# Mutating a nanobody against a Bacillota alpha/beta hydrolase

A leucine in a short loop, between a helix and a strand, sits at the centre of this site on an alpha/beta hydrolase from Bacillota. Every structure and every effect on binding described here comes from computation, not from experiment.

Target sequence: MKLAILFPGIGYHTDKPLLYYSKKILKNMDYEIKEIHFKNLDFDLNKSKDEAYKQAKDQIEQIDLDMYDSILFISKSIGTYCAAKLAHEYKLTANIYFTPLDFTLEYLQQKDLVYSGTQDQWATFDKIEHYCIHHLIEFHSIVDGNHSLETGNIQTDIENLKQIMYRVETFIHSL

Starting nanobody: QVQLQESGGGLVQAGGSLRLSCAASGNTSGIRSMGWYRQAPGKEREFVAAILSGGKIGYADSVKGRFTISRDNAKNTVYLQMNSLKPEDTAVYYCASEGGLYWGQGTQVTVSS

Numbering is sequential along each chain, not by an antibody scheme. That leucine, target L136, initially meets binder S33, Y37 and L52, and shares a backbone hydrogen bond with binder G99. On the target helix, I133 lies against binder F47, A50 and L52, while the H134 backbone hydrogen-bonds to Y37. Binder K56 forms a salt bridge with target E129.

## 1. Position 33

The first mutation is S to N at position 33 in CDR1, where serine rests against target L136. The variant ranks far better and becomes the best design so far.

N33 keeps that contact, hydrogen-bonds to the L136 backbone and reaches target E138, although binder R32 stops packing against target R167. The longer polar side chain probably fits the loop more closely.

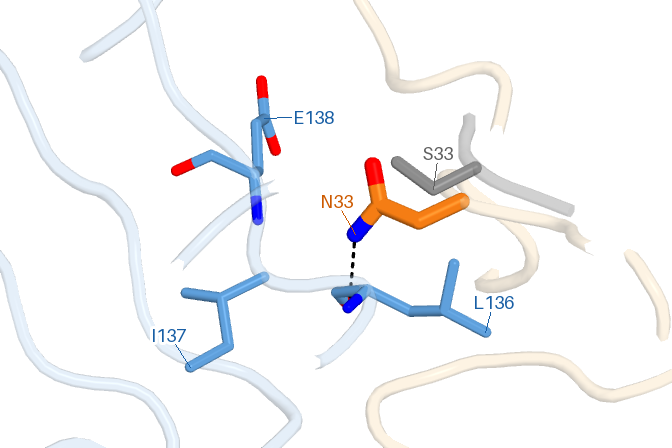
S to N at position 33, with the old side chain gray, the new one orange and target L136, I137 and E138 blue. These views use one predicted model apiece and draw its polar contacts as dashes; a bond that most other predictions lack is treated as absent in the text.

## 2. Positions 33 and 57

N to S at position 33 takes the amide away from target L136 and E138, while I to N at position 57 replaces a CDR2 residue that grazes target I133. The pair ranks far worse and is dropped.

The nanobody docks differently, with S33 only brushing target E129 and I133 and N57 making no lasting contact. Losing N33 probably matters, but position 57 may contribute.

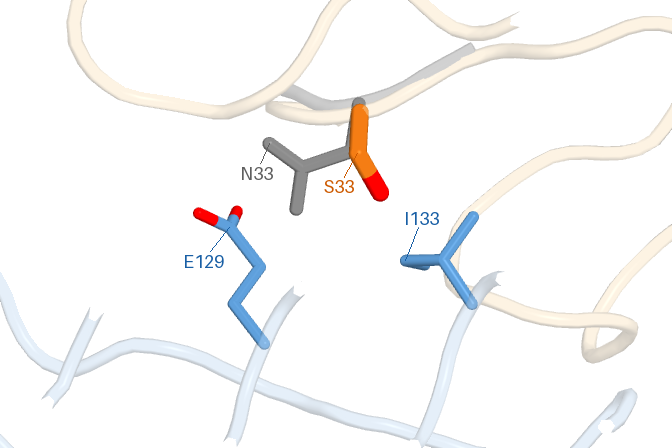
N to S at position 33 near target E129 and I133, with the old binder laid onto the new pose.

## 3. Positions 33 and 98

N to S at position 33, beside target L136 and E138, now comes with E to R at position 98, a CDR3 residue that skims target Q110 and L136. This is predicted to be severely damaging, so N33 and E98 stay.

No reliable pose emerges, which leaves no contacts to explain the loss or divide it between the mutations.

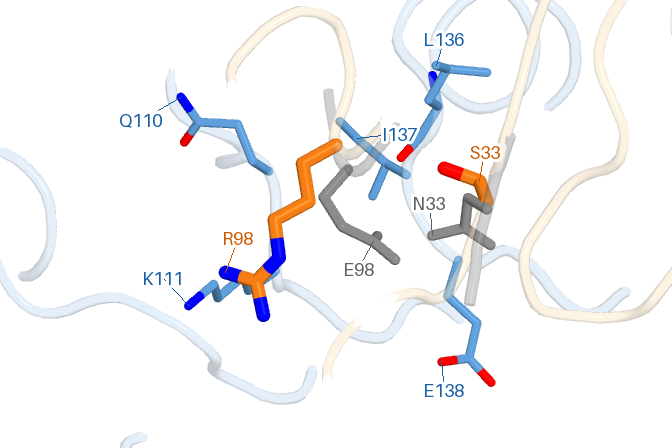
N to S at position 33 and E to R at position 98, laid onto the earlier pose near target Q110, L136 and E138.

## 4. Position 32

R to S at position 32 removes a CDR1 positive charge lying close to another, target R167. The variant ranks worse, and R32 is retained.

S32 hardly reaches target E138, while binder K56 gains contact with target I133. Relieving repulsion might be expected to help, but perhaps arginine's reach, with acidic E138 nearby, is worth more.

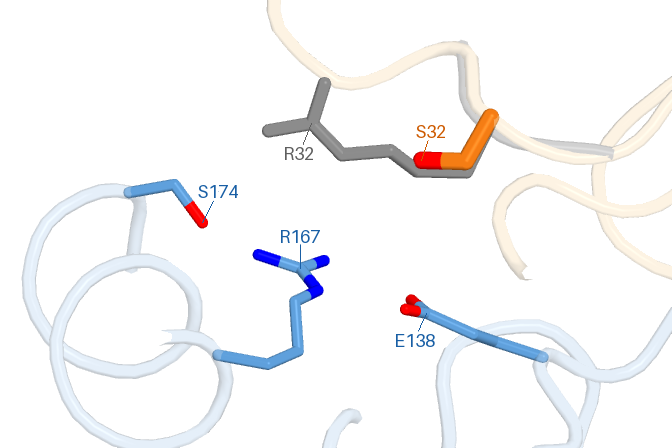
R to S at position 32, with target E138, R167 and S174.

## 5. Position 52

L to V at position 52 shortens a CDR2 side chain lying across target I133 and L136. The result is a far poorer predicted binder, so leucine stays.

V52 touches the same residues, so the contacts alone do not explain the drop. A shorter, beta-branched side chain may fill this hydrophobic space less snugly.

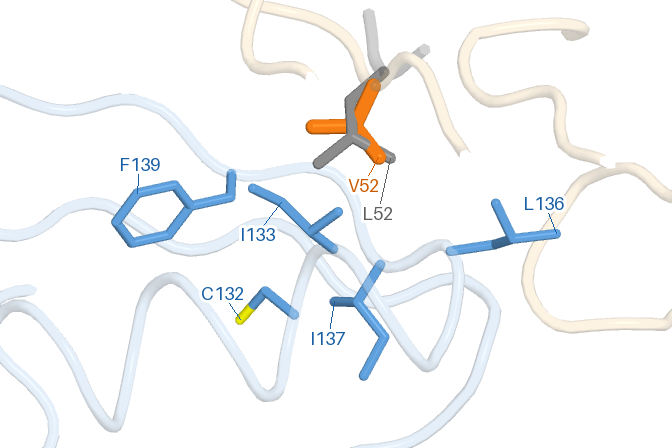
L to V at position 52, with target I133, L136 and I137.

## 6. Position 32

R to H at position 32 exchanges the charge near target R167 for a mostly neutral ring. It ranks worse than the best design so far and is set aside.

H32 makes only glancing contact with R167. As with serine, arginine's length or charge seems to offer something that outweighs the repulsion.

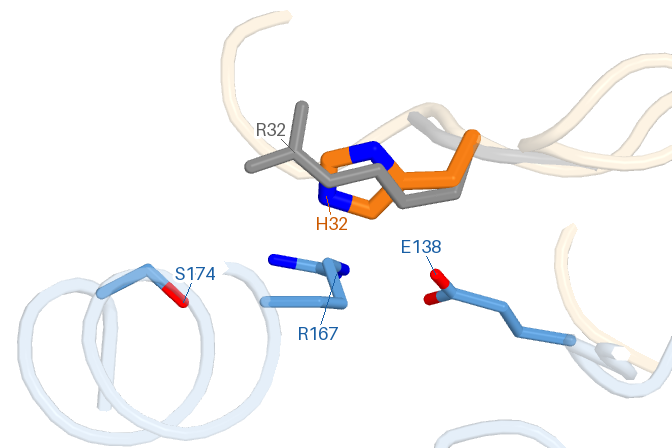
R to H at position 32, with target E138, R167 and S174.

## 7. Position 99

G to S at position 99 adds a side chain where CDR3 hydrogen-bonds, backbone to backbone, with target H135 and L136. The mutation is predicted to be highly damaging and is not kept.

S99 meets target Q110 and bonds to the H135 backbone, but the original pairing is gone. Binder R32 also finds new partners in target K111 and F171. Glycine probably lets the two backbones pair without forcing adjustments nearby.

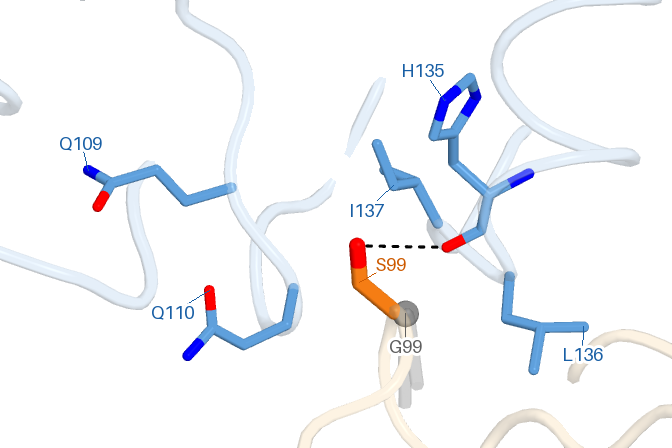
G to S at position 99, with target Q110, H135 and L136.

## 8. Positions 100 and 101

In CDR3, G to L at position 100 accompanies L to R at position 101. The old residues only brush target L136 and K111, respectively. This variant ranks better, and both mutations are carried forward.

L100 settles against target H135 and L136, and R101 against target Q110. Plausibly, leucine buries more nonpolar surface while arginine suits the polar rim, though neither is tested alone.

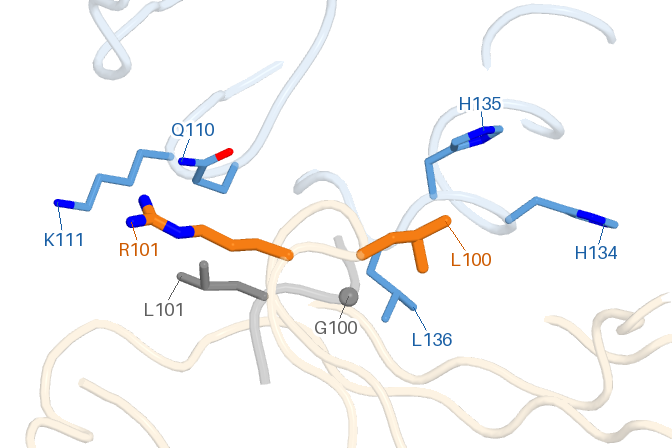
G to L at position 100 and L to R at position 101, with target Q110, H135 and L136.

## 9. Position 53

S to I at position 53 enlarges a CDR2 residue that leans on target E138. It is predicted to be tolerated, ranking about the same, and the best design so far is unchanged.

I53 also lies against E138, suggesting that neither the hydroxyl nor extra hydrophobic bulk adds much.

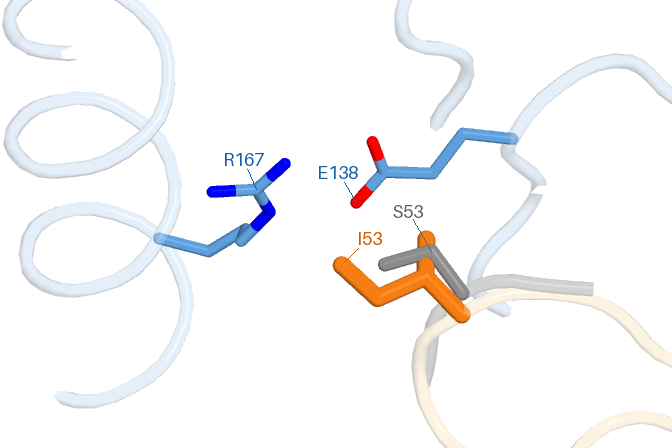
S to I at position 53, with target E138 and R167.

## 10. Positions 52 and 54

L to P at position 52 replaces the leucine on target I133 and L136, and G to Y at position 54 replaces a glycine just touching target H140. Together they rank far worse and are discarded.

Y54 reaches target E138 and R167, and binder E98 meets target Q110, but P52 has no stable contact. Binder A50 leaves target I133, while binder N33 and S53 leave E138. CDR2 is probably distorted by one mutation or both.

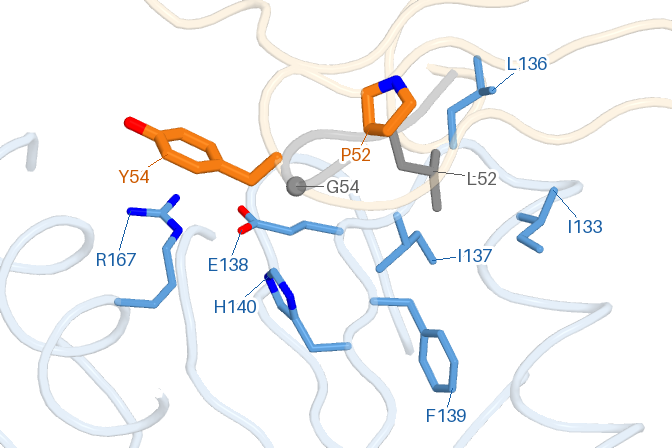
L to P at position 52 and G to Y at position 54, with target I133, L136, E138 and R167.

## 11. Position 54

G to D at position 54 alone changes that glycine beside target H140. This gives a much poorer predicted binder, so G54 remains.

The pose is too uncertain for contacts to explain why. The CDR2 turn may need glycine's backbone freedom, and an acid could also be unwelcome near target E138.

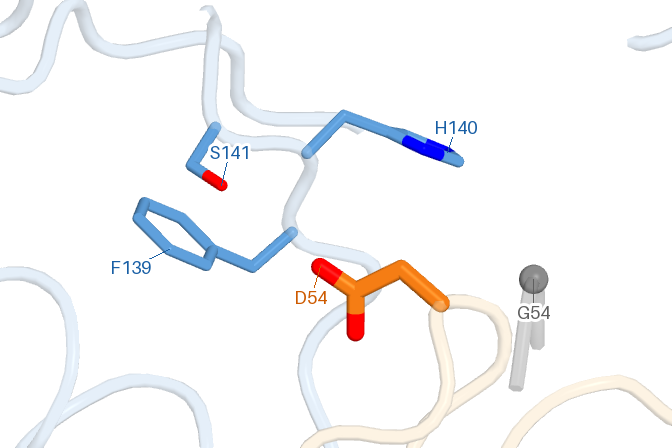
G to D at position 54, with target F139, H140 and S141.

## 12. Position 53

S to G at position 53 removes the side chain resting on target E138. The variant ranks better and takes over as the best design so far.

G53 scarcely meets E138, but binder R32 now packs against target R167. Binder N33 gains target I137 while losing its hydrogen bond to the L136 backbone, so that bond appears dispensable. Since serine and isoleucine rank alike, glycine's flexibility may be what lets its neighbours settle.

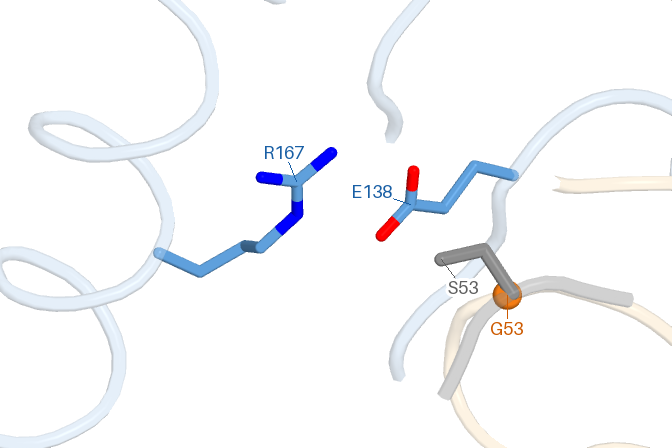
S to G at position 53, with target E138 and R167.

## 13. Positions 54 and 99

G to P at position 54 is paired with G to N at position 99. The first glycine skims target E138, F139 and H140; the second bonds to the backbone of target H135 and L136. The combination ranks worse, and both glycines stay.

P54 contacts E138 and H140. N99 preserves the pairing, bonds to the backbone of target L108 and Q109, and lies against target Q109, Q110 and I137. Binder K56 gains target I133 but loses its hydrogen bond to target S141, and binder N33 loses I137. Those losses, or backbone strain from either mutation, may outweigh the gains.

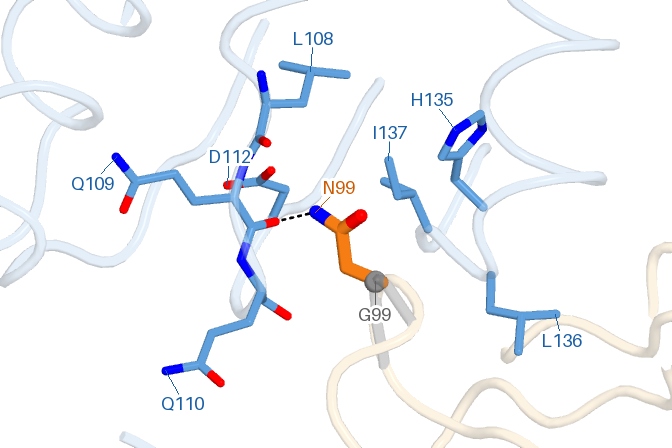
G to N at position 99, with target L108, Q109, H135 and L136.

## 14. Position 33

N to L at position 33 puts a nonpolar group of similar size in place of the amide touching target L136, I137 and E138. It is predicted to be strongly damaging, and N33 is kept.

The pose shifts, taking L33 to target I133. Binder R32, A50 and K56 lose their packing against target E138, I133 and F139, respectively. Taken with serine, this suggests the position needs both reach and polarity.

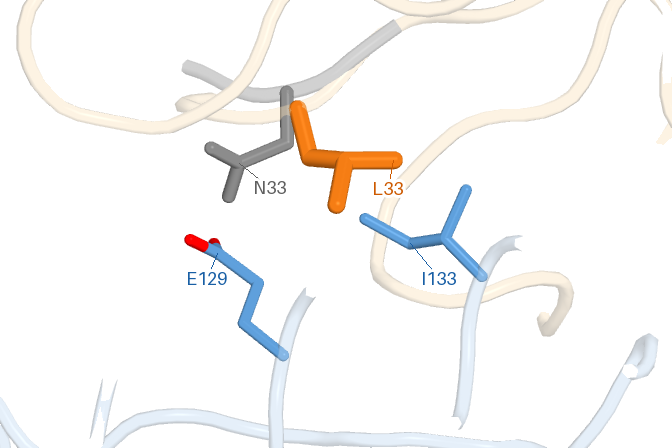
N to L at position 33 near target E129 and I133, with the old binder laid onto the new pose.

## 15. Position 52

L to F at position 52 places a ring where leucine contacts target I133, L136 and I137. The variant ranks far worse and is not adopted.

F52 keeps those partners and adds target E138. Binder N33 regains its bond to L136 and binder E98 meets target Q110, but N33 loses I137 and binder R32 no longer packs against target E138 or R167. The ring probably displaces its neighbours; given valine's result, the space seems sized for leucine.

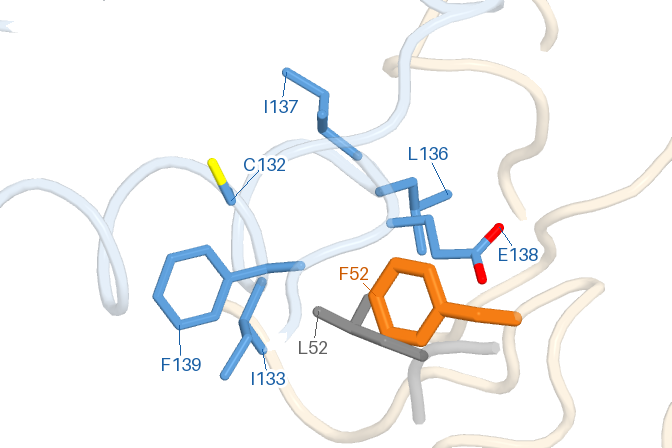
L to F at position 52, with target I133, L136, I137 and E138.

## The resulting design

The overall best is variant 12, which carries N33, G53, L100 and R101. It ranks far better than the starting nanobody, and its interface is predicted with confidence.

Final sequence: QVQLQESGGGLVQAGGSLRLSCAASGNTSGIRNMGWYRQAPGKEREFVAAILGGGKIGYADSVKGRFTISRDNAKNTVYLQMNSLKPEDTAVYYCASEGLRYWGQGTQVTVSS

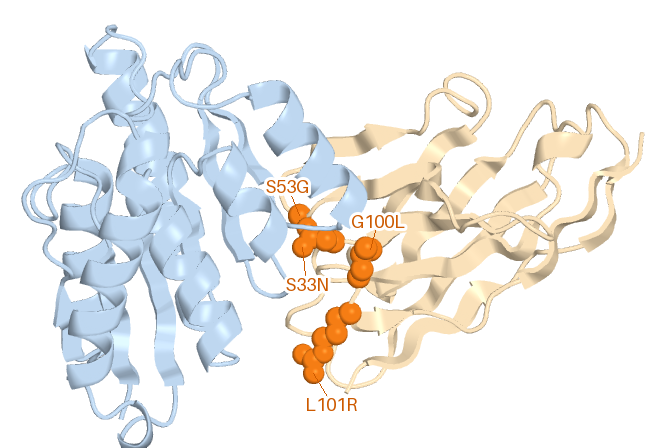
The final complex, with the target pale blue, the binder pale orange and side chains that differ from the start as orange spheres.

## What this target wants

The predictions favor hydrophobic cover over target I133 through L136, supplied by binder L52 and L100 together with Y37, F47 and A50, which go unmutated. Along the target loop, they favor asparagine at binder position 33 and glycine at 99 for backbone pairing. Glycine is also preferred at 53 and 54.

At the rim, the models favor long, basic binder side chains. R32 forms a salt bridge with target E138 despite nearby R167, the unmutated K56 pairs with target E129, and R101, tested only alongside L100, hydrogen-bonds to target Q110.

The predictions argue against resizing L52, making position 33 shorter or nonpolar, shortening R32, or replacing G54 or G99, even when the replacement makes new contacts.